The target is the nascent polypeptide-associated complex protein from Candidatus Marsarchaeota.

Target sequence: MGIKIRESDLKKIMRQIGISSQETIEAEEVVIIGKQKKIHIKEPNVFKIVMQGQTLYQIIGGVEIEENTMIVNVNQDDVNFIASQAGVSEEIAKKVLMEEKGDVAKALIRLKGKSV

Starting minibinder: SEEERILLNAIATFLAIKSGGGKPIDLEGMSDDELYELLSKFIKDPEIVRRMIELVREVKEEEEENQ

The predicted pose of the binder on its target:
Amino acid sequence: MGIKIRESDLKKIMRQIGISSQETIEAEEVVIIGKQKKIHIKEPNVFKIVMQGQTLYQIIGGVEIEENTMIVNVNQDDVNFIASQAGVSEEIAKKVLMEEKGDVAKALIRLKGKSV
Amino acid sequence: SEEERILLNAIATFLAIKSGGGKPIDLEGMSDDELYELLSKFIKDPEIVRRMIELVREVKEEEEENQ
Repeated sequence: MGIKIRESDLKKIMRQIGISSQETIEAEEVVIIGKQKKIHIKEPNVFKIVMQGQTLYQIIGGVEIEENTMIVNVNQDDVNFIASQAGVSEEIAKKVLMEEKGDVAKALIRLKGKSV
Repeated sequence: SEEERILLNAIATFLAIKSGGGKPIDLEGMSDDELYELLSKFIKDPEIVRRMIELVREVKEEEEENQ
């Protein structure tokens, strides 16, 4: 049993699992855009591998920053509407509208329930 | 090493593909017997299987030394 895996052994393993090519990708950032979140990976180590006719990318290291893509960008016109209709500040209307995920009707009902 | 980590991750992906595209498999957390049994399902050469297990252990040892 060797202390370190020999390079010839690494090549045998690669051949056995069907690796046909590998390539280092110089990347400043990787962005993964999901249905519910967006992931930013800054300064990653990226490797492209073709294995059994399929391409895979390995992303190792880097600094990960996650955004929730379900976070609603609220429309300022909606904020102004809610504020005027519910008699609240724009700051309060914006906060509640964001909590209700951009649903103007739900935000307004919630705020009018407080003022009634 | 970096090349060894890349190859280990490729083995885990290969096994996930062969198992129907499931979750990545945590090879480092498996016993040698569990690794042998799993790898032998897809790789017929027992010497290659042993080399794969040695690779998993080499990468794990390197990570522990660097912590």

Every structure and binding outcome here is computed, and none has been measured.

The Ile6Val and Glu65Arg variant is predicted to bind the target better, and becomes the running best. In the binder's first helix, Val6 keeps isoleucine's packing against the target's Phe47 and Ile49 and its backbone hydrogen bond to Gln58, and now packs against Gln58 too. Position 65 has no lasting target contact either way, so valine's fit is the likelier, though unproven, explanation.

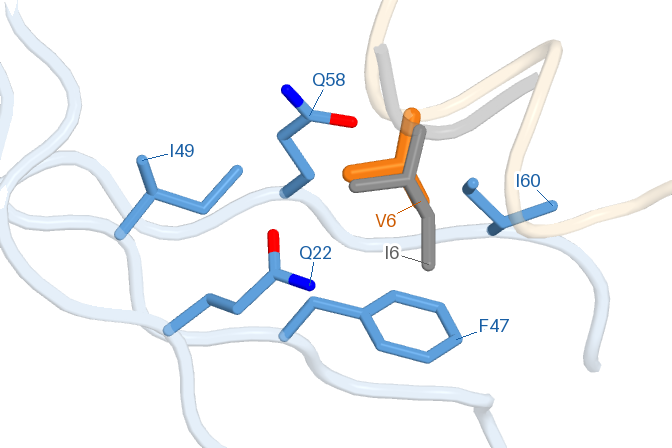
Ile6Val beside target Phe47, Ile49 and Gln58, with the old side chain gray, the new one orange and target residues blue. Only one of the repeated predictions is pictured each time, with dashes for its possible hydrogen bonds; the text goes by what most predictions agree on, which may be fewer bonds.

Glu3Asp and Val6Ala, when placed in the running best, shift predicted binding unfavorably. Ala6 holds on to the target's Phe47 but no longer packs against Ile49 or Gln58, and Asp3 loses a faint contact with target Leu10. Alanine is probably too small for this hydrophobic patch.

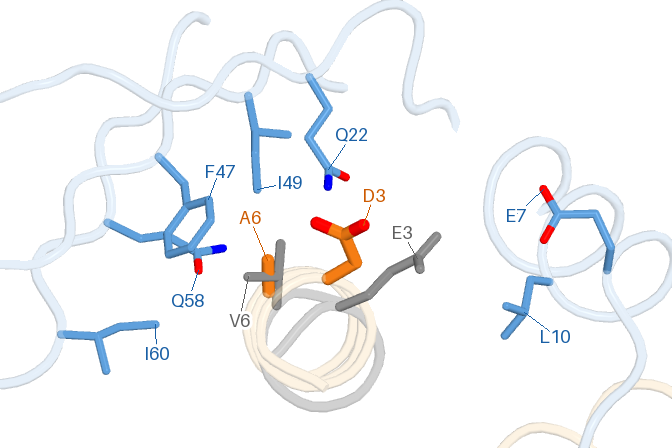
Val6Ala and Glu3Asp with target Leu10, Phe47, Ile49 and Gln58.

Under Ile43Val and Arg51Ala, predicted binding is essentially unaffected, so the running best stays. Val43, in a binder loop, meets the target's Gln16 as isoleucine did. Ala51, in the third helix, still packs against target Asp9 and Ile13, suggesting that arginine's long, charged side chain is dispensable.

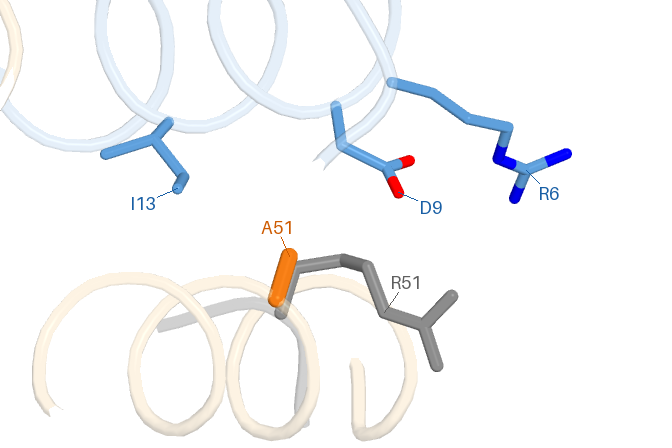
Arg51Ala with target Arg6, Asp9 and Ile13.

The Glu4Gln, Phe14His, Ile17Gln and Glu61Thr variant is predicted to bind far worse. It cannot be placed on the target with confidence, so its contacts are unknown. Phe14 had packed against the target's Ile17, Met51 and Gln52, and the binder's Ile17 had grazed target Met51 and Gln54. Making both more polar may spoil a greasy surface, but the four substitutions cannot be separated.

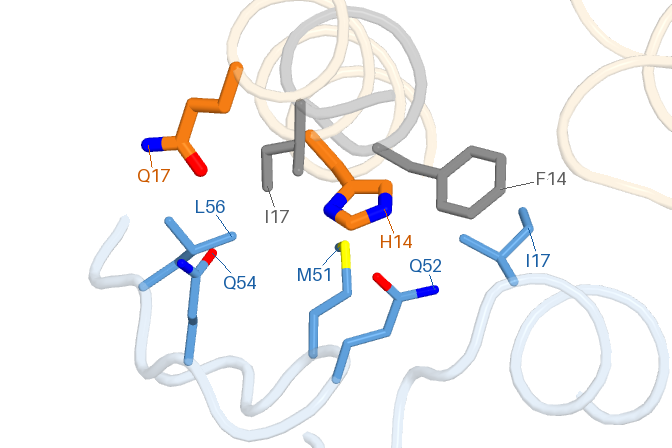
Phe14His and Ile17Gln with target Ile17, Met51, Gln52 and Gln54.

Glu2Leu and Ala10Ser together bring a large favorable shift in predicted binding, and this mutant becomes the running best. Near the binder's N-terminus, Leu2 gives up glutamate's hydrogen bond to the target's Asn45 but packs against Asn45 and Ile60 as well as Phe47. Ala10 had only brushed the target, whereas Ser10 hydrogen-bonds to its Gln58. Both the broader packing and the new bond plausibly contribute.

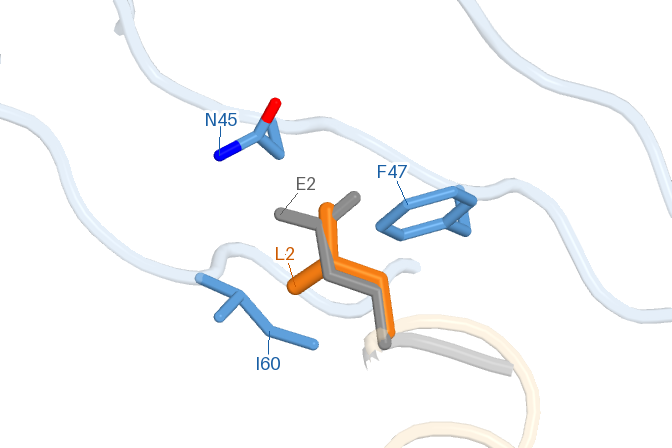
Glu2Leu with target Asn45, Phe47 and Ile60.

Under Ile43Val and Arg51Phe, modelled binding is about the same, and neither is kept. Val43 again rests on the target's Gln16. Phe51 retains the contacts with target Asp9 and Ile13 and adds Lys12, to no evident benefit. Position 51 seems to accept very different side chains.

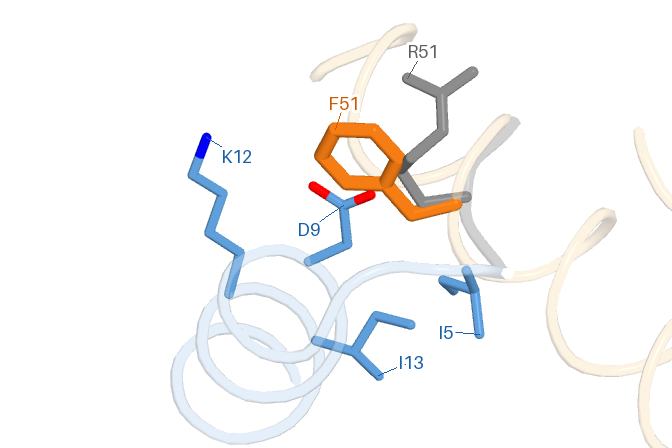
Arg51Phe with target Asp9, Lys12 and Ile13.

The Ile11Val and Glu37Ser variant is expected to bind far worse. Ile11 packed against the target's Ile13, while the shorter valine meets target Ile17 instead. The binder's Arg51 also loses Ile13, though it gains a salt bridge to target Asp9, and Met52 loses target Gln16. One missing carbon may unsettle this cluster, although position 37, off the interface in the second helix, could matter to the fold.

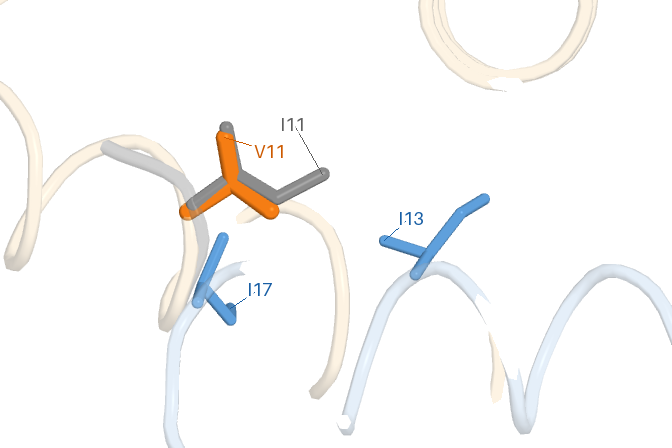
Ile11Val with target Ile13 and Ile17.

Ile17Ala and Glu62Arg, when placed in the running best, shift predicted binding sharply for the worse. Ala17 loses isoleucine's light contacts with the target's Met51 and Gln54, and position 62 stays clear of the target. Elsewhere on the binder, Thr13 loses target Met51, Phe14 loses target Ile17, and Ile11 slips from target Ile13 to Ile17. Bulk at binder position 17 may help seat the first helix.

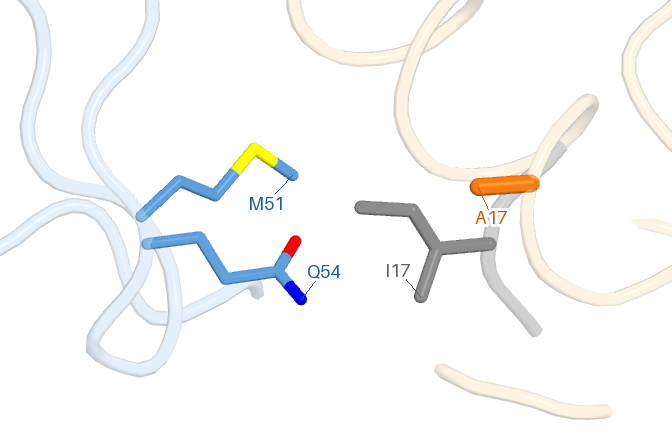
Ile17Ala with target Met51 and Gln54.

Under Leu2His, Glu4Leu, Ile17Met and Ile43Val, predicted binding is better, and all four enter the running best. His2 combines leucine's packing on the target's Asn45, Phe47 and Ile60 with a hydrogen bond to Asn45. Leu4 gives target Leu10 a nonpolar partner, Met17 takes over the contact with target Gln52 from Phe14, and Val43 stays on target Gln16. The binder's Arg5 now reaches target Ile60 too. No single substitution can claim the gain.

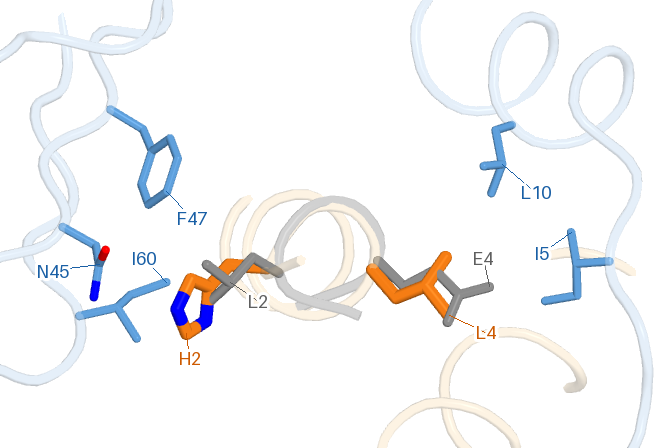
Leu2His and Glu4Leu with target Leu10, Asn45, Phe47 and Ile60.

The Leu7Glu and Ile48Pro variant is predicted to bind far worse, with no reliable placement on the target. Leu7 had nestled against the target's Leu10, Ile13 and Met14, a poor setting for a charge. Ile48 had packed on target Gln16 from the third helix, which proline could distort. Either might be enough.

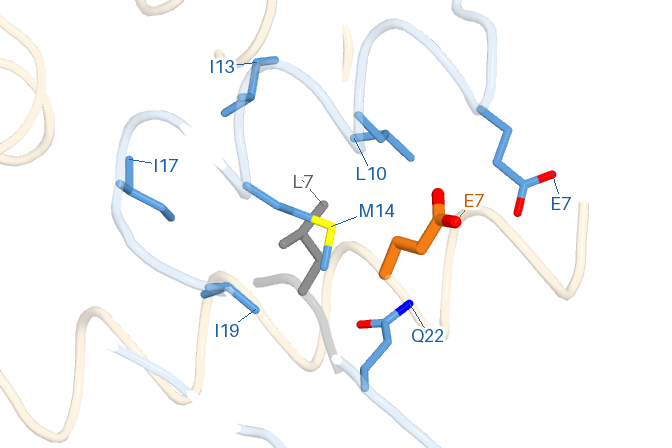
Leu7Glu with target Leu10, Ile13 and Met14.

Glu54Ala and Glu61Gln leave predicted binding about where it was, and are not carried forward. Ala54 packs against the target's Ile3 and Ile5 as glutamate did, while Gln61 loses only a glancing contact with target Met1. Neither acidic group seems necessary.

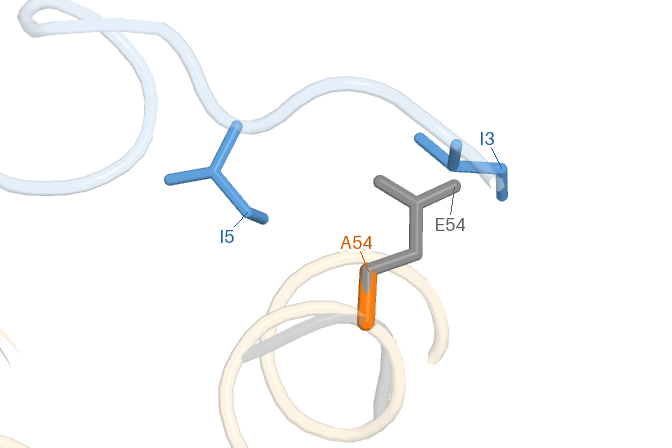
Glu54Ala with target Ile3 and Ile5.

Under Val6Leu and Phe14Tyr, modelled binding is worse. Leu6 keeps the target's Phe47 and the backbone bond to Gln58, and packs on Gln58 and Ile60, but loses Ile49, as alanine did. Tyr14 has the same target partners as phenylalanine, Ile17 and Met51. Valine's compact branching may suit position 6 best, though tyrosine's hydroxyl could also carry a cost.

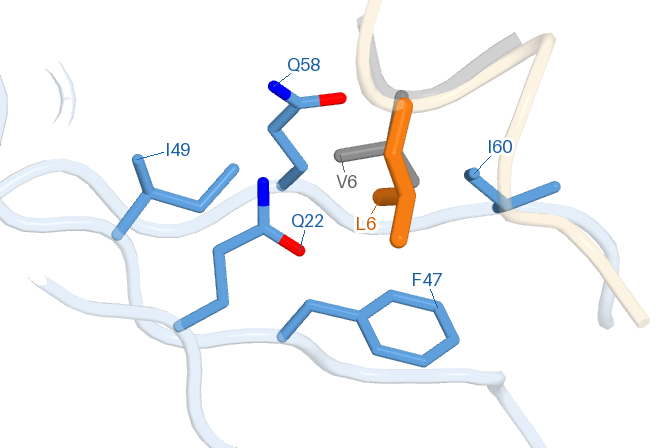
Val6Leu with target Phe47, Ile49, Gln58 and Ile60.

The His2Ile and Val43His variant is expected to bind far worse. Ile2 preserves the packing but lacks the hydrogen bond to the target's Asn45, while His43 swaps packing on target Gln16 for a hydrogen bond to its backbone. The binder's Leu7 and Ile11 both lose target Ile13. Since Leu2 served well without the Asn45 bond, that disturbed hydrophobic cluster may better explain so large a drop.

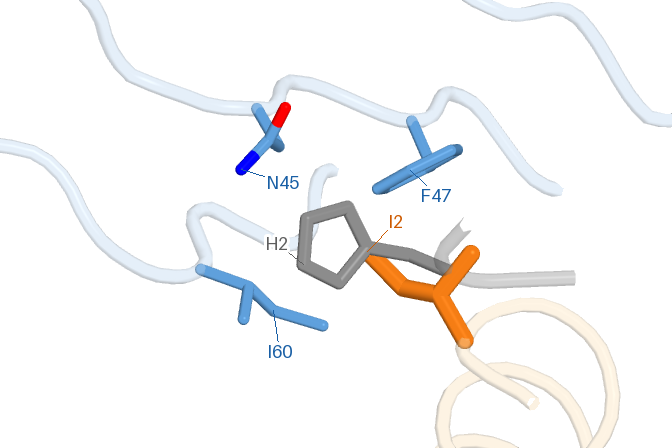
His2Ile with target Asn45, Phe47 and Ile60.

Glu3Arg and Phe14Trp, when placed in the running best, leave predicted binding roughly unchanged and are not kept. Arg3 turns a like-charge pairing with the target's Glu7 into a salt bridge. Trp14 adds target Gln52 to phenylalanine's contacts with Ile17 and Met51. Both look helpful, so the contacts do not explain the flat result.

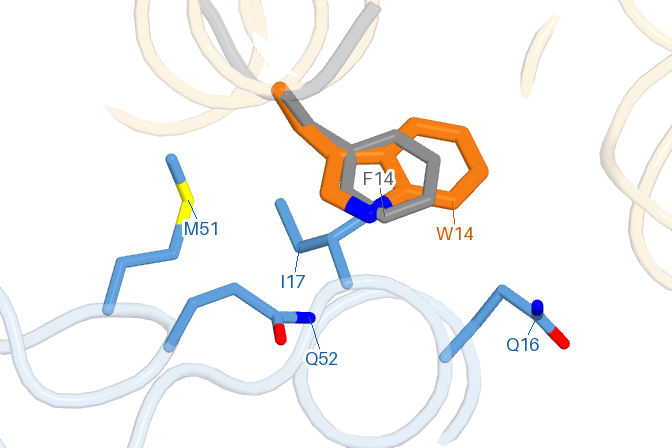
Phe14Trp with target Ile17, Met51 and Gln52.

Under Leu4Asn and Ser10Thr, predicted binding is worse. Asn4 only skims the target's Leu10, where leucine packed properly. Thr10 keeps the hydrogen bond to target Gln58 and adds contacts with target Ile17 and Ile19. Lost hydrophobic cover at position 4 or crowding at position 10 could be responsible.

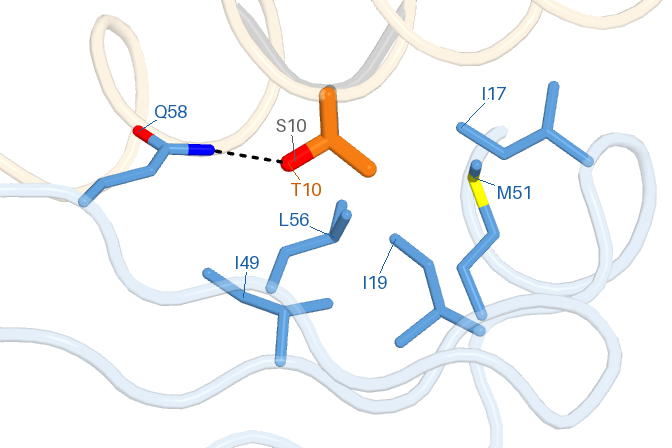
Ser10Thr with target Ile17, Ile19 and Gln58.

The Leu7Ala, Ser10Thr, Arg51Leu and Glu64Ala variant is predicted to bind worse. Ala7 loses the target's Ile13 and hardly reaches Leu10 and Met14. Thr10 still bonds to target Gln58, now packing on Met14 and Ile19, and the binder's Val6 loses target Ile49. Leu51 keeps arginine's partners, and position 64 is off the interface. The space left by Leu7 is a likely cause, though threonine may contribute.

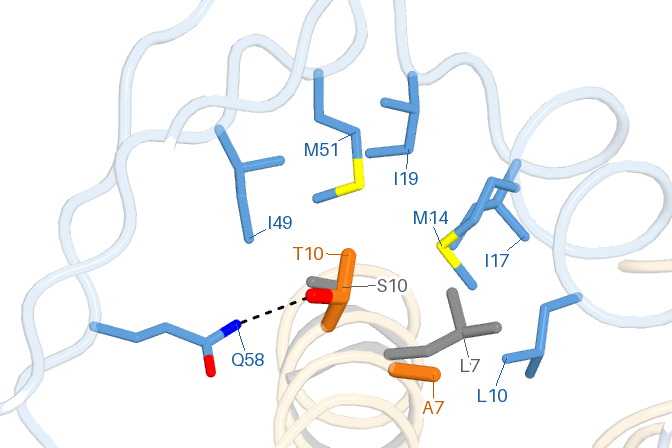
Ser10Thr and Leu7Ala with target Leu10, Met14, Ile19 and Gln58.

Leu4Lys and Ser10Asn shift modelled binding unfavorably. Lys4 makes only light contact with the target's Ile5 and Leu10. Asn10 maintains the bond to target Gln58 and packs against Ile19 and Ile49, while the binder's Val6 loses that same Ile49. A larger residue at position 10 may crowd its neighbor, but as with threonine, it is never tested alone.

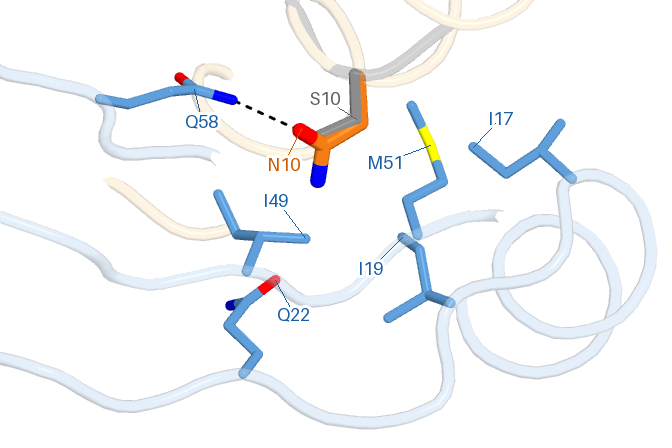
Ser10Asn with target Ile19, Ile49 and Gln58.

The best design overall carries Glu2His, Glu4Leu, Ile6Val, Ala10Ser, Ile17Met, Ile43Val and Glu65Arg. It has a confidently modelled interface and is predicted to bind far better than the starting minibinder.

Final sequence: SHELRVLLNSIATFLAMKSGGGKPIDLEGMSDDELYELLSKFVKDPEIVRRMIELVREVKEEEERNQ

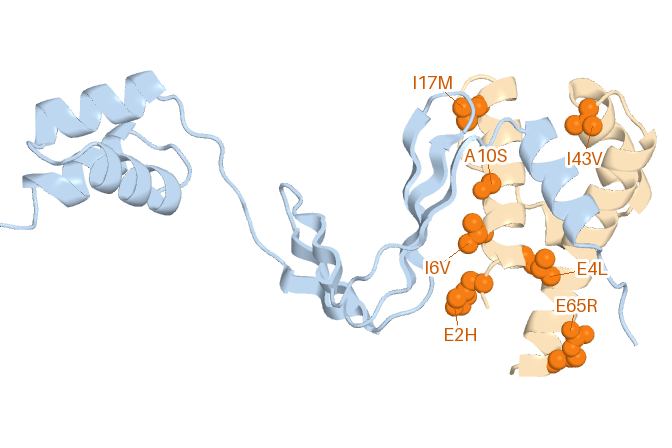
The final complex, with the target pale blue, the binder pale orange and side chains that differ from the start as orange spheres.

The predictions favor a binder whose first helix lays well-fitted hydrophobic side chains along both the target's helix and its strands. Facing the target's helix, they favor leucines at binder positions 4 and 7 and isoleucine at 11, covering target Leu10, Ile13 and Met14. Facing the strands, they favor valine at 6 against target Phe47 and Ile49, a nonpolar aromatic at 14 against target Met51 and nearby Ile17, and a sizeable hydrophobic residue such as methionine at 17.

The preferred polar contacts come with a close fit: histidine at binder position 2 packs while bonding to target Asn45, and a small serine at 10 bonds to target Gln58. Valine or isoleucine suits position 43 against target Gln16, while positions 51 and 54 appear tolerant, and an extra salt bridge need not help.

Because the substitutions come in groups, the cautions are inferences. The predictions argue against shrinking binder residues 6, 7, 11 or 17, enlarging Val6 or Ser10, putting charge at 7 or proline at 48, and making anything that pulls the first helix off the target's Ile13.